The binder covers a surface made of several strands and their adjoining loops on a bacterial repeat domain-containing protein from Methanobacterium. It is a 90-residue minibinder that meets this surface with its first two helices and the loop between them. All structures and binding outcomes here come from computation, not measurement.

Target sequence: MTCQVRIHAGDNGSVSPQGEFEVEQSSHVYILAEPEPGYQVEMWYINGNQLYGGTKQFRVTAINNELEIRVTFSRTQ

Starting binder: NDEELSEEIRSKVQLAILLAVQLLANAESPDAEEYQSERILRIVEKIERQTKRAIRRVRGNRRLVRRLRRLLRRLRRLVRRVRRVVRRKQ

This is the structural model for those sequences.
Amino acid sequence: MTCQVRIHAGDNGSVSPQGEFEVEQSSHVYILAEPEPGYQVEMWYINGNQLYGGTKQFRVTAINNELEIRVTFSRTQ
Amino acid sequence: NDEELSEEIRSKVQLAILLAVQLLANAESPDAEEYQSERILRIVEKIERQTKRAIRRVRGNRRLVRRLRRLLRRLRRLVRRVRRVVRRKQ
Repeated sequence: MTCQVRIHAGDNGSVSPQGEFEVEQSSHVYILAEPEPGYQVEMWYINGNQLYGGTKQFRVTAINNELEIRVTFSRTQ
Repeated sequence: NDEELSEEIRSKVQLAILLAVQLLANAESPDAEEYQSERILRIVEKIERQTKRAIRRVRGNRRLVRRLRRLLRRLRRLVRRVRRVVRRKQ
């Protein structure tokens, strides 16, 4: 069984990997956010739900048929 | 109807499991913000209560009760683990 994973970044940063791909169920996907200078990670979303903020590294466990991961960035104080 | 309620609860439990699994997978991150763990706990506890109510509403259907009880058992284990994470941060 596979899980369709979509990963993308909001404005003012990037994320790796980015795009759409399939992984095996129960596998882990390691994701690294790279904010632009002057910015920091604001929040990680999974299927539209807020989960964690502050971390550049995010590990997702592939469950469900589809996962959408989005990371946002905000200005550093 | 009972089948629609059962499917609605199944979808909510899948969301609760998704959020709890990801929270637990990332709980050791030094950069993680604790307030998100409390928010996730409230969500999963709400879904737990909804599941209990659904079991009562469909109690005349043994197949649906069995299905929902199986989901509730999975959810309760995750709620307990999420609570432990939230309490460790306090």

Helix 1 lies across target Ile46, Leu51, Thr61 and Ile63, while the loop and helix 2 sit near target Met43 and Gln50 to Thr55. All edits are in the binder. Each variant is built on and compared with the working design, the best so far.

## Variant 1

Gln36His replaces a loop glutamine that rests against target Met43, Leu51 and Tyr52. Predicted binding is improved, and His36 enters the working design. The histidine keeps the Met43 and Tyr52 contacts and hydrogen bonds to the target backbone at Leu51 and Gly53. These bonds probably anchor the loop, outweighing the loss of binder Gln22's packing on target Thr61.

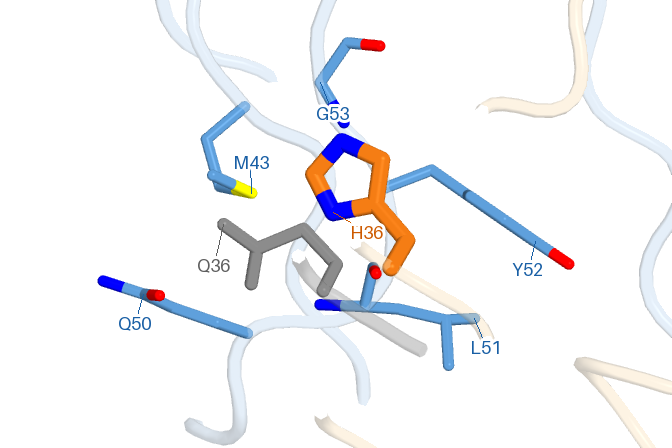
Gln36His near target Met43, Leu51, Tyr52 and Gly53, with the old side chain gray, the new one orange and target residues blue. These views use one predicted model apiece and draw its polar contacts as dashes; the discussion ignores those that don't recur across predictions.

## Variant 2

Gln22His/Ala27Arg changes helix 1. Gln22 lies against target Ile46 and Leu51 and hydrogen bonds to the Thr61 backbone, while Ala27 grazes target Tyr52. The variant is far inferior by the score, with no reliable binding pose. A ring may fit poorly at 22, but the much larger side chain at 27 could also be responsible.

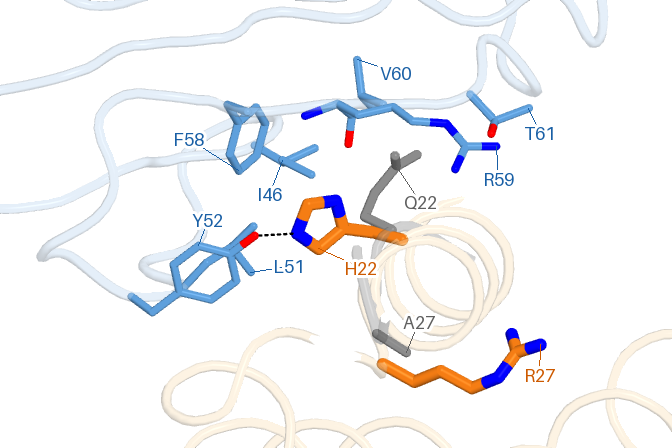
Gln22His/Ala27Arg with target Ile46, Leu51, Tyr52 and Thr61.

## Variant 3

Ala25Asp/Arg39Lys edits both helices. Ala25 bonds through its backbone to target Arg59, and Arg39 leans on target Gln50 and hydrogen bonds to the Gln50 and Leu51 backbone. Predicted affinity decreases sharply. Asp25 adds a hydrogen bond to target Thr61, but Lys39 bonds only to Gln50. Binder Leu23 loses its backbone bond to target Tyr52, and binder Asn26 its packing on target Tyr52 and Phe58. The extra bond apparently cannot make up for these losses.

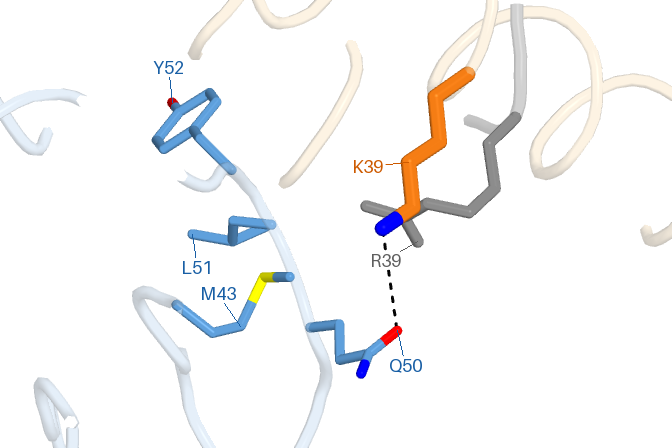
Arg39Lys beside target Met43, Gln50, Leu51 and Tyr52.

## Variant 4

Leu18Val/Ile40Val shortens two hydrophobic residues. Leu18 in helix 1 contacts target Ile46, Asn47 and Ile63, and Ile40 in helix 2 contacts target Leu51. The variant is predicted to bind more weakly. Val18 touches Ile63, Asn64 and Leu67 but leaves Ile46, and Val40 hardly reaches Leu51. Binder Gln14 gains a hydrogen bond to target Asn64, while binder Arg39 loses one to the target Gln50 backbone. Looser hydrophobic packing is a plausible cause.

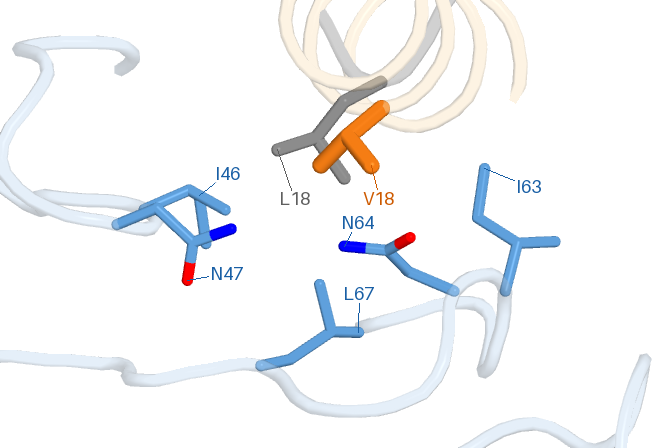
Leu18Val among target Ile46, Asn47, Ile63, Asn64 and Leu67.

## Variant 5

Leu18Phe/Leu19Pro/Gln22Glu alters the middle of helix 1. Leu18 sits on target Ile46, Asn47 and Ile63, Leu19 skims target Ile46 and Asn49 to Leu51, and Gln22 contacts target Ile46, Leu51 and the Thr61 backbone. Predicted binding is greatly reduced, and the binder has no dependable placement. Any of the edits could contribute: phenylalanine adds bulk, proline disrupts helices, and glutamate lacks the amide's hydrogen bond donor.

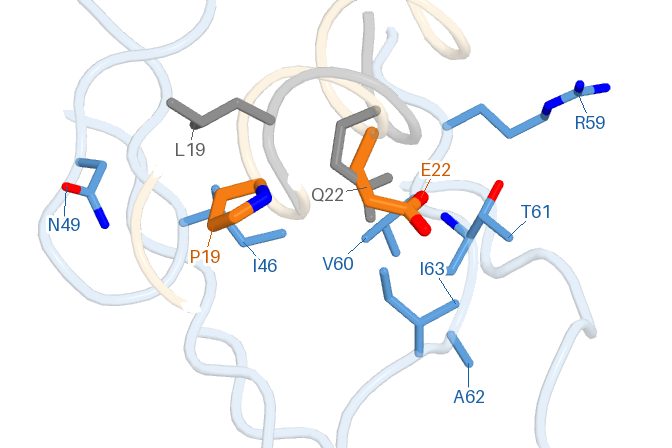
Gln22Glu and Leu19Pro, laid onto the working design's pose, near target Ile46, Asn49, Val60 and Thr61.

## Variant 6

Leu18Asp/His36Asn replaces the leucine on target Ile46, Asn47 and Ile63 and the histidine bonded to the target backbone at Leu51 and Gly53. The pair is predicted to impair binding severely, and no convincing complex forms. A charge between isoleucines is likely costly, and asparagine may not reproduce the histidine's bonds.

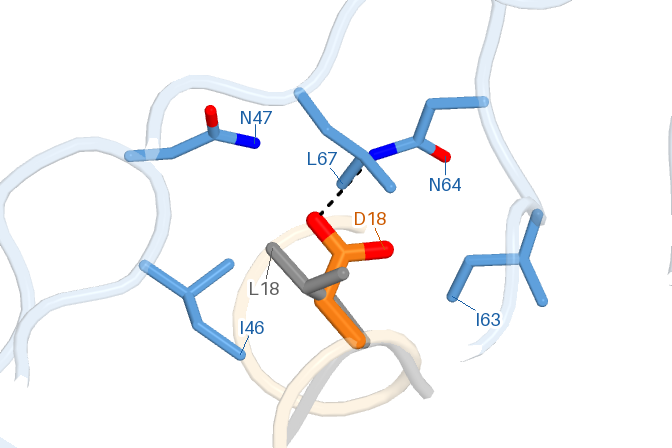
Leu18Asp with target Ile46, Asn47 and Ile63.

## Variant 7

In Leu15Ile/Ala27Gly/His36Lys, Leu15 of helix 1 touches target Asn49, Ala27 brushes target Tyr52, and His36 holds the target backbone at Leu51 and Gly53. Predicted affinity decreases steeply, leaving the pose uncertain. Lysine may give up those backbone bonds with nothing to replace them, and glycine may loosen the helix, but the effects cannot be separated.

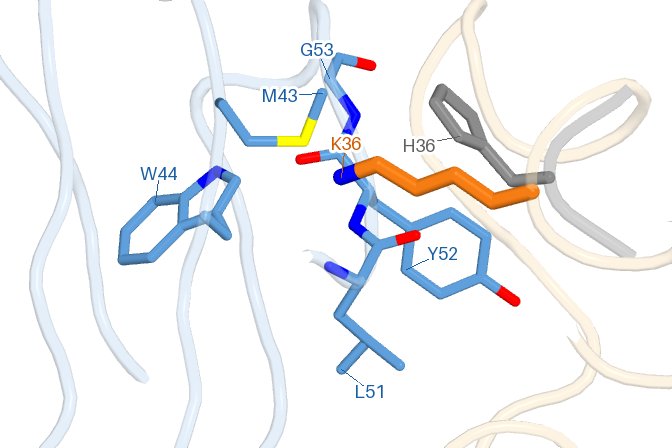
His36Lys, laid onto the working design's pose, near target Met43, Leu51, Tyr52 and Gly53.

## Variant 8

Gln14Leu/Ala27Gly changes two helix 1 residues that only graze the target, at Asn64 and Tyr52 respectively. This variant is inferior by the score. Neither new residue keeps a consistent target contact. So little contact is lost that the cause may lie within the binder, perhaps in glycine's weak preference for helices.

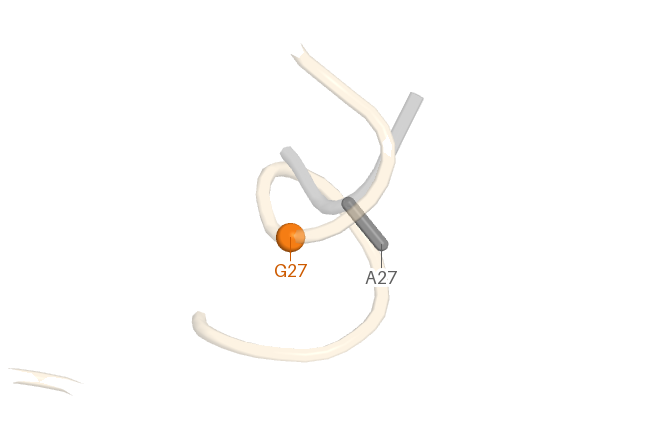
Ala27Gly, with no target residue close enough to draw.

## Variant 9

Ser37Asp replaces a loop serine in slight contact with target Tyr52. The variant is predicted to bind far more weakly and has no trustworthy pose. The serine's small contact does not explain this, though the new charge might disturb the loop.

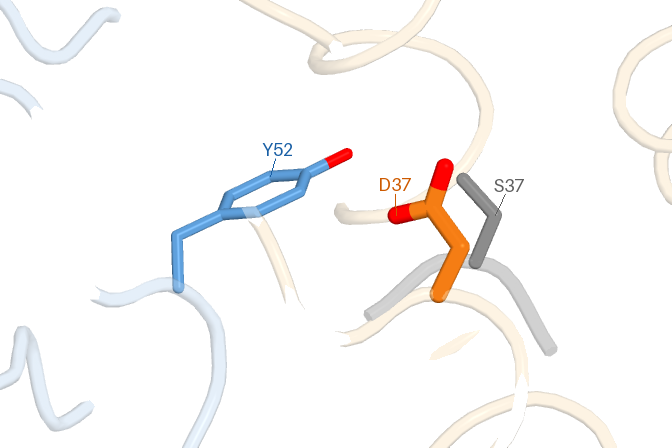
Ser37Asp, laid onto the working design's pose, beside target Tyr52.

## Variant 10

Ile47Arg edits a helix 2 residue with no lasting target contact. Predicted binding is reduced. Arg47 also stays off the target, yet other binder residues shift: Leu18 gains target Leu67 and Asn26 bonds to target Tyr52, while Asn26 leaves target Phe58 and Ile40 leaves target Leu51. The isoleucine may help position the helices.

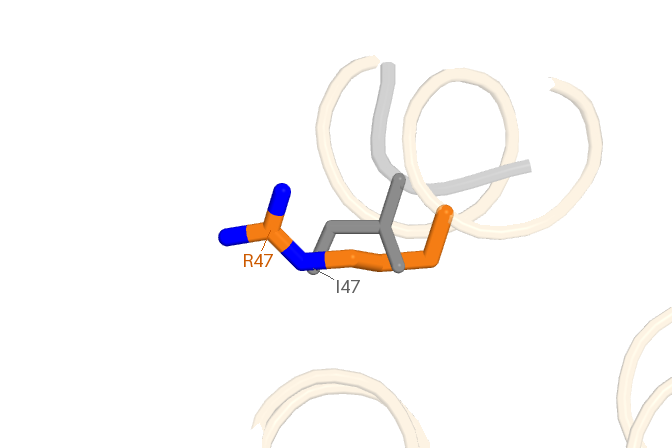
Ile47Arg, with no target residue within drawing distance.

## Variant 11

Gln22Tyr/Arg39Tyr replaces two residues that bond to the target backbone, Gln22 at Thr61 and Arg39 at Gln50 and Leu51. Predicted affinity decreases greatly, and no credible pose emerges. Rigid rings probably cannot reproduce these bonds, and the one at 22 may crowd target Ile46 and Leu51.

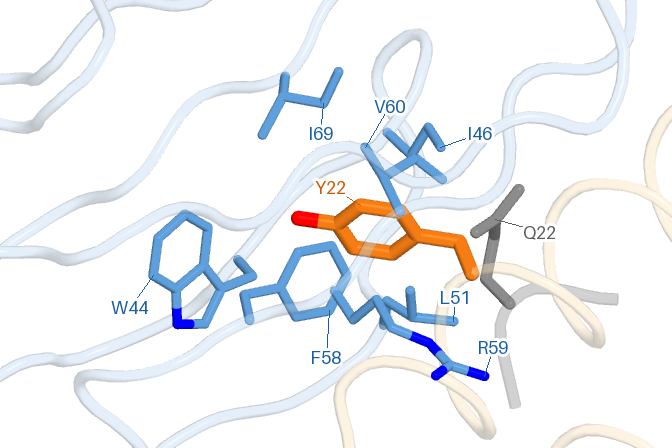
Gln22Tyr, laid onto the working design's pose, among target Ile46, Leu51, Phe58 and Val60.

## Variant 12

Gln22Asn removes one methylene from the side chain that contacts target Ile46, Leu51 and the Thr61 backbone. The edit is predicted to impair binding heavily, with no well-defined pose. Since the amide is retained, the likely issue is its reach, given how the neighboring residues hold the helix in this design.

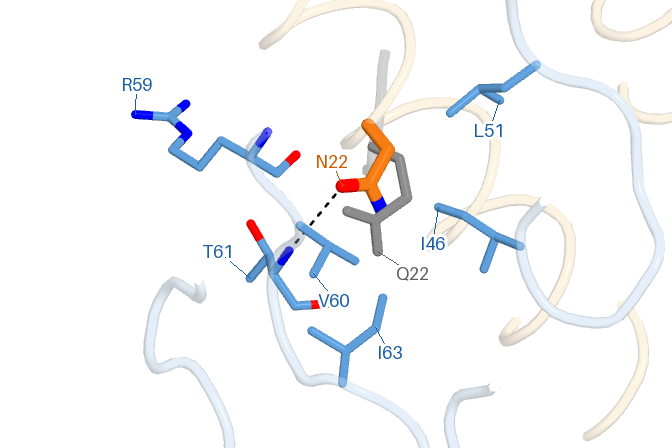
Gln22Asn near target Ile46, Leu51, Val60 and Thr61.

## Variant 13

Ala25Val/His36Met/Ile40Gln spans both helices and the loop. Ala25 has a backbone bond to target Arg59, His36 bonds to the target backbone at Leu51 and Gly53, and Ile40 rests on target Leu51. Predicted binding is greatly improved, and all three edits join the working design.

Gln40 takes over the Leu51 and Gly53 backbone bonds and lies against target Tyr52, which Met36 only brushes. Val25 packs against Arg59 in place of the earlier bond. Helix 1 also resettles. Its Leu18 trades target Asn47 for Leu67, Gln22 regains packing on target Thr61 as Val21 loses it, and Leu23 gains target Leu51 but drops its bond to Tyr52. Holding the target backbone from a helix may be firmer than holding it from a loop, although no single edit can be credited.

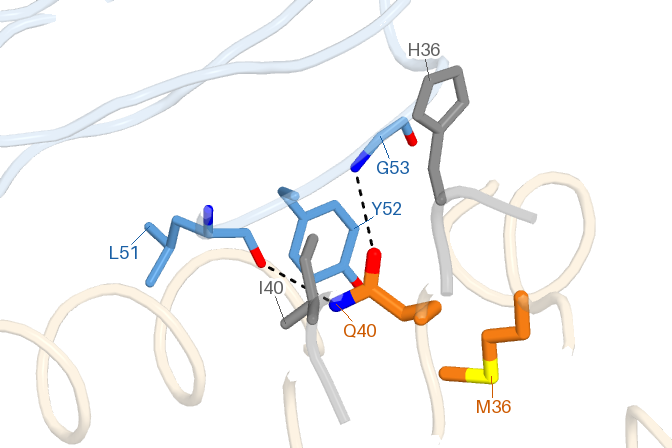
His36Met/Ile40Gln near target Leu51, Tyr52 and Gly53, with the old binder laid onto the new pose.

## Variant 14

Gln40Met swaps the amide that bonds to the target backbone at Leu51 and Gly53, beside Tyr52, for a nonpolar group. The variant is far inferior by the score and lacks a reliable pose. With methionine at both 36 and 40, neither side chain can supply those bonds. This suggests that hydrophobic Ile40 is tolerated earlier because position 36 is polar in those designs.

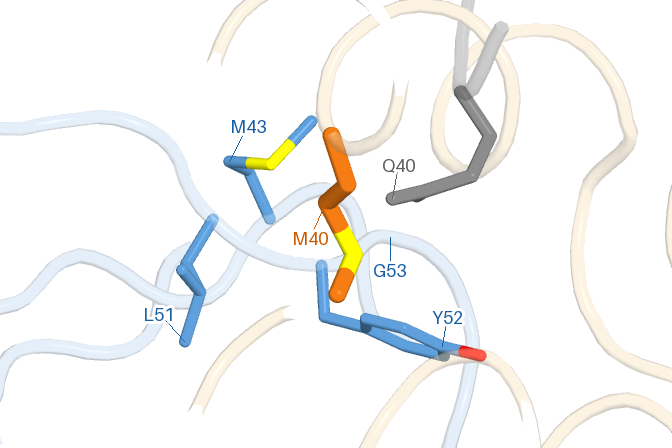
Gln40Met, laid onto the working design's pose, near target Leu51, Tyr52 and Gly53.

## Variant 15

Gln22Asn/Asn26Gln shortens one helix 1 amide and lengthens another. Gln22 contacts target Ile46, Leu51, Val60 and Thr61, bonding to the Thr61 backbone. Asn26 contacts target Tyr52, Phe58 and Arg59, bonding to the Arg59 backbone. Predicted affinity increases, and both edits are carried forward.

Asn22 preserves the glutamine's contacts. Gln26 no longer packs on Arg59 but bonds to the backbone of both Gln57 and Arg59, while binder Leu23 leaves target Leu51. The longer hold along this strand may explain the gain. Gln22Asn fares very differently in variant 12, so it seems to depend on Gln26, the edits of variant 13, or both.

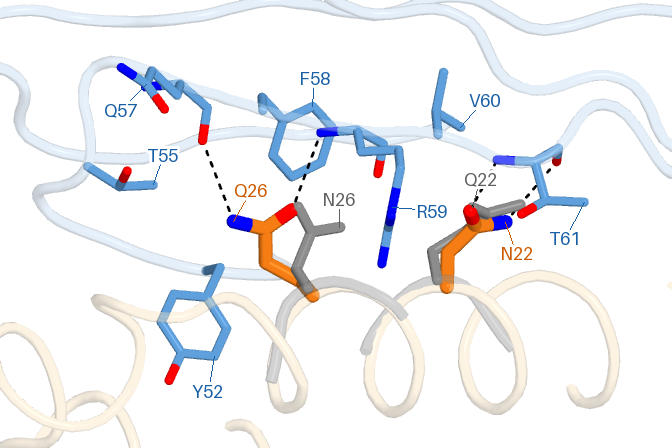
Gln22Asn/Asn26Gln along target Tyr52, Gln57, Phe58, Arg59 and Thr61.

## Variant 16

Asn22Arg replaces the amide that sits among target Ile46, Leu51 and Val60 and bonds to the Thr61 backbone. The variant is predicted to bind much more weakly. The binder adopts a different pose, with Arg22 against target Tyr30. A long, charged side chain probably cannot fit the original, largely hydrophobic site.

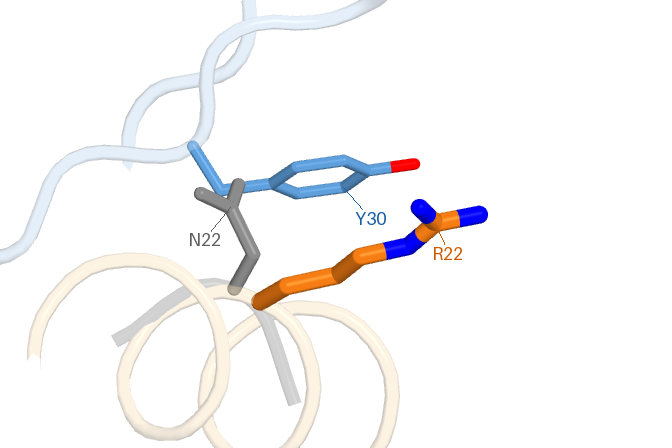
Asn22Arg beside target Tyr30, with the old binder laid onto the new pose.

## Variant 17

In Gln14Asn/Tyr35Phe/Arg39Met, Gln14 grazes target Asn64, and loop residue Tyr35 covers target Tyr52, Gly54 and Thr55. Arg39 now forms a salt bridge with target Glu42 and touches target Met43. Predicted binding is essentially unchanged, so the working design stays. Asn14 still grazes Asn64, Phe35 keeps Gly54 and Thr55 but loses Tyr52, and Met39 keeps only Met43. The salt bridge and the tyrosine hydroxyl appear dispensable, unless the edits offset one another.

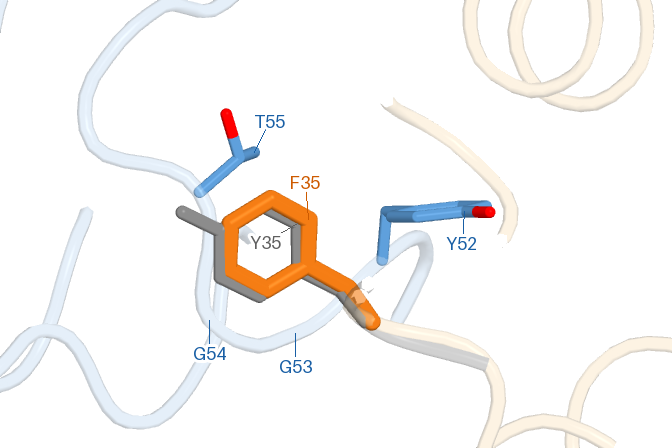
Tyr35Phe near target Tyr52, Gly53, Gly54 and Thr55.

## The final design and what the target favors

The best design overall is variant 15, which differs from the start by Gln22Asn/Ala25Val/Asn26Gln/Gln36Met/Ile40Gln. It is far superior to the start by the score, and its interface is modelled with confidence.

Final binder: NDEELSEEIRSKVQLAILLAVNLLVQAESPDAEEYMSERQLRIVEKIERQTKRAIRRVRGNRRLVRRLRRLLRRLRRLVRRVRRVVRRKQ

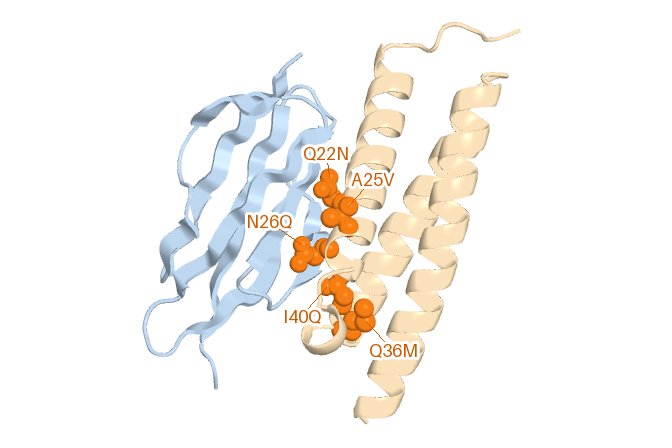
The final complex, with the target pale blue, the binder pale orange and side chains that differ from the start as orange spheres.

The predictions favor neutral polar side chains that hydrogen bond to the target's exposed backbone. Binder position 22 needs an amide for target Thr61, with its best length depending on its neighbors. Glutamine at 26, paired with Asn22, reaches target Gln57 and Arg59. The target backbone at Leu51 and Gly53 also wants a partner, supplied by binder His36 or, in the best design, Gln40.

Hydrophobic packing surrounds these bonds. Binder Leu18 and Val21 cover target Ile63, with Leu18 also reaching Ile46 and Leu67. Binder Leu19 and Ile43 flank target Leu51, Leu23 and Tyr35 meet target Tyr52, and Val25 lies on target Arg59. In the final setting, binder positions 14, 35 and 39 appear to allow some variation.

The predictions disfavor rings or charges at binder position 22 and nonpolar residues at both 36 and 40. Variants that replace Leu18 or put proline or glycine in helix 1 also fare poorly, though always alongside other edits. Charges at binder positions 37 and 47 are best avoided too, despite how little those residues touch the target.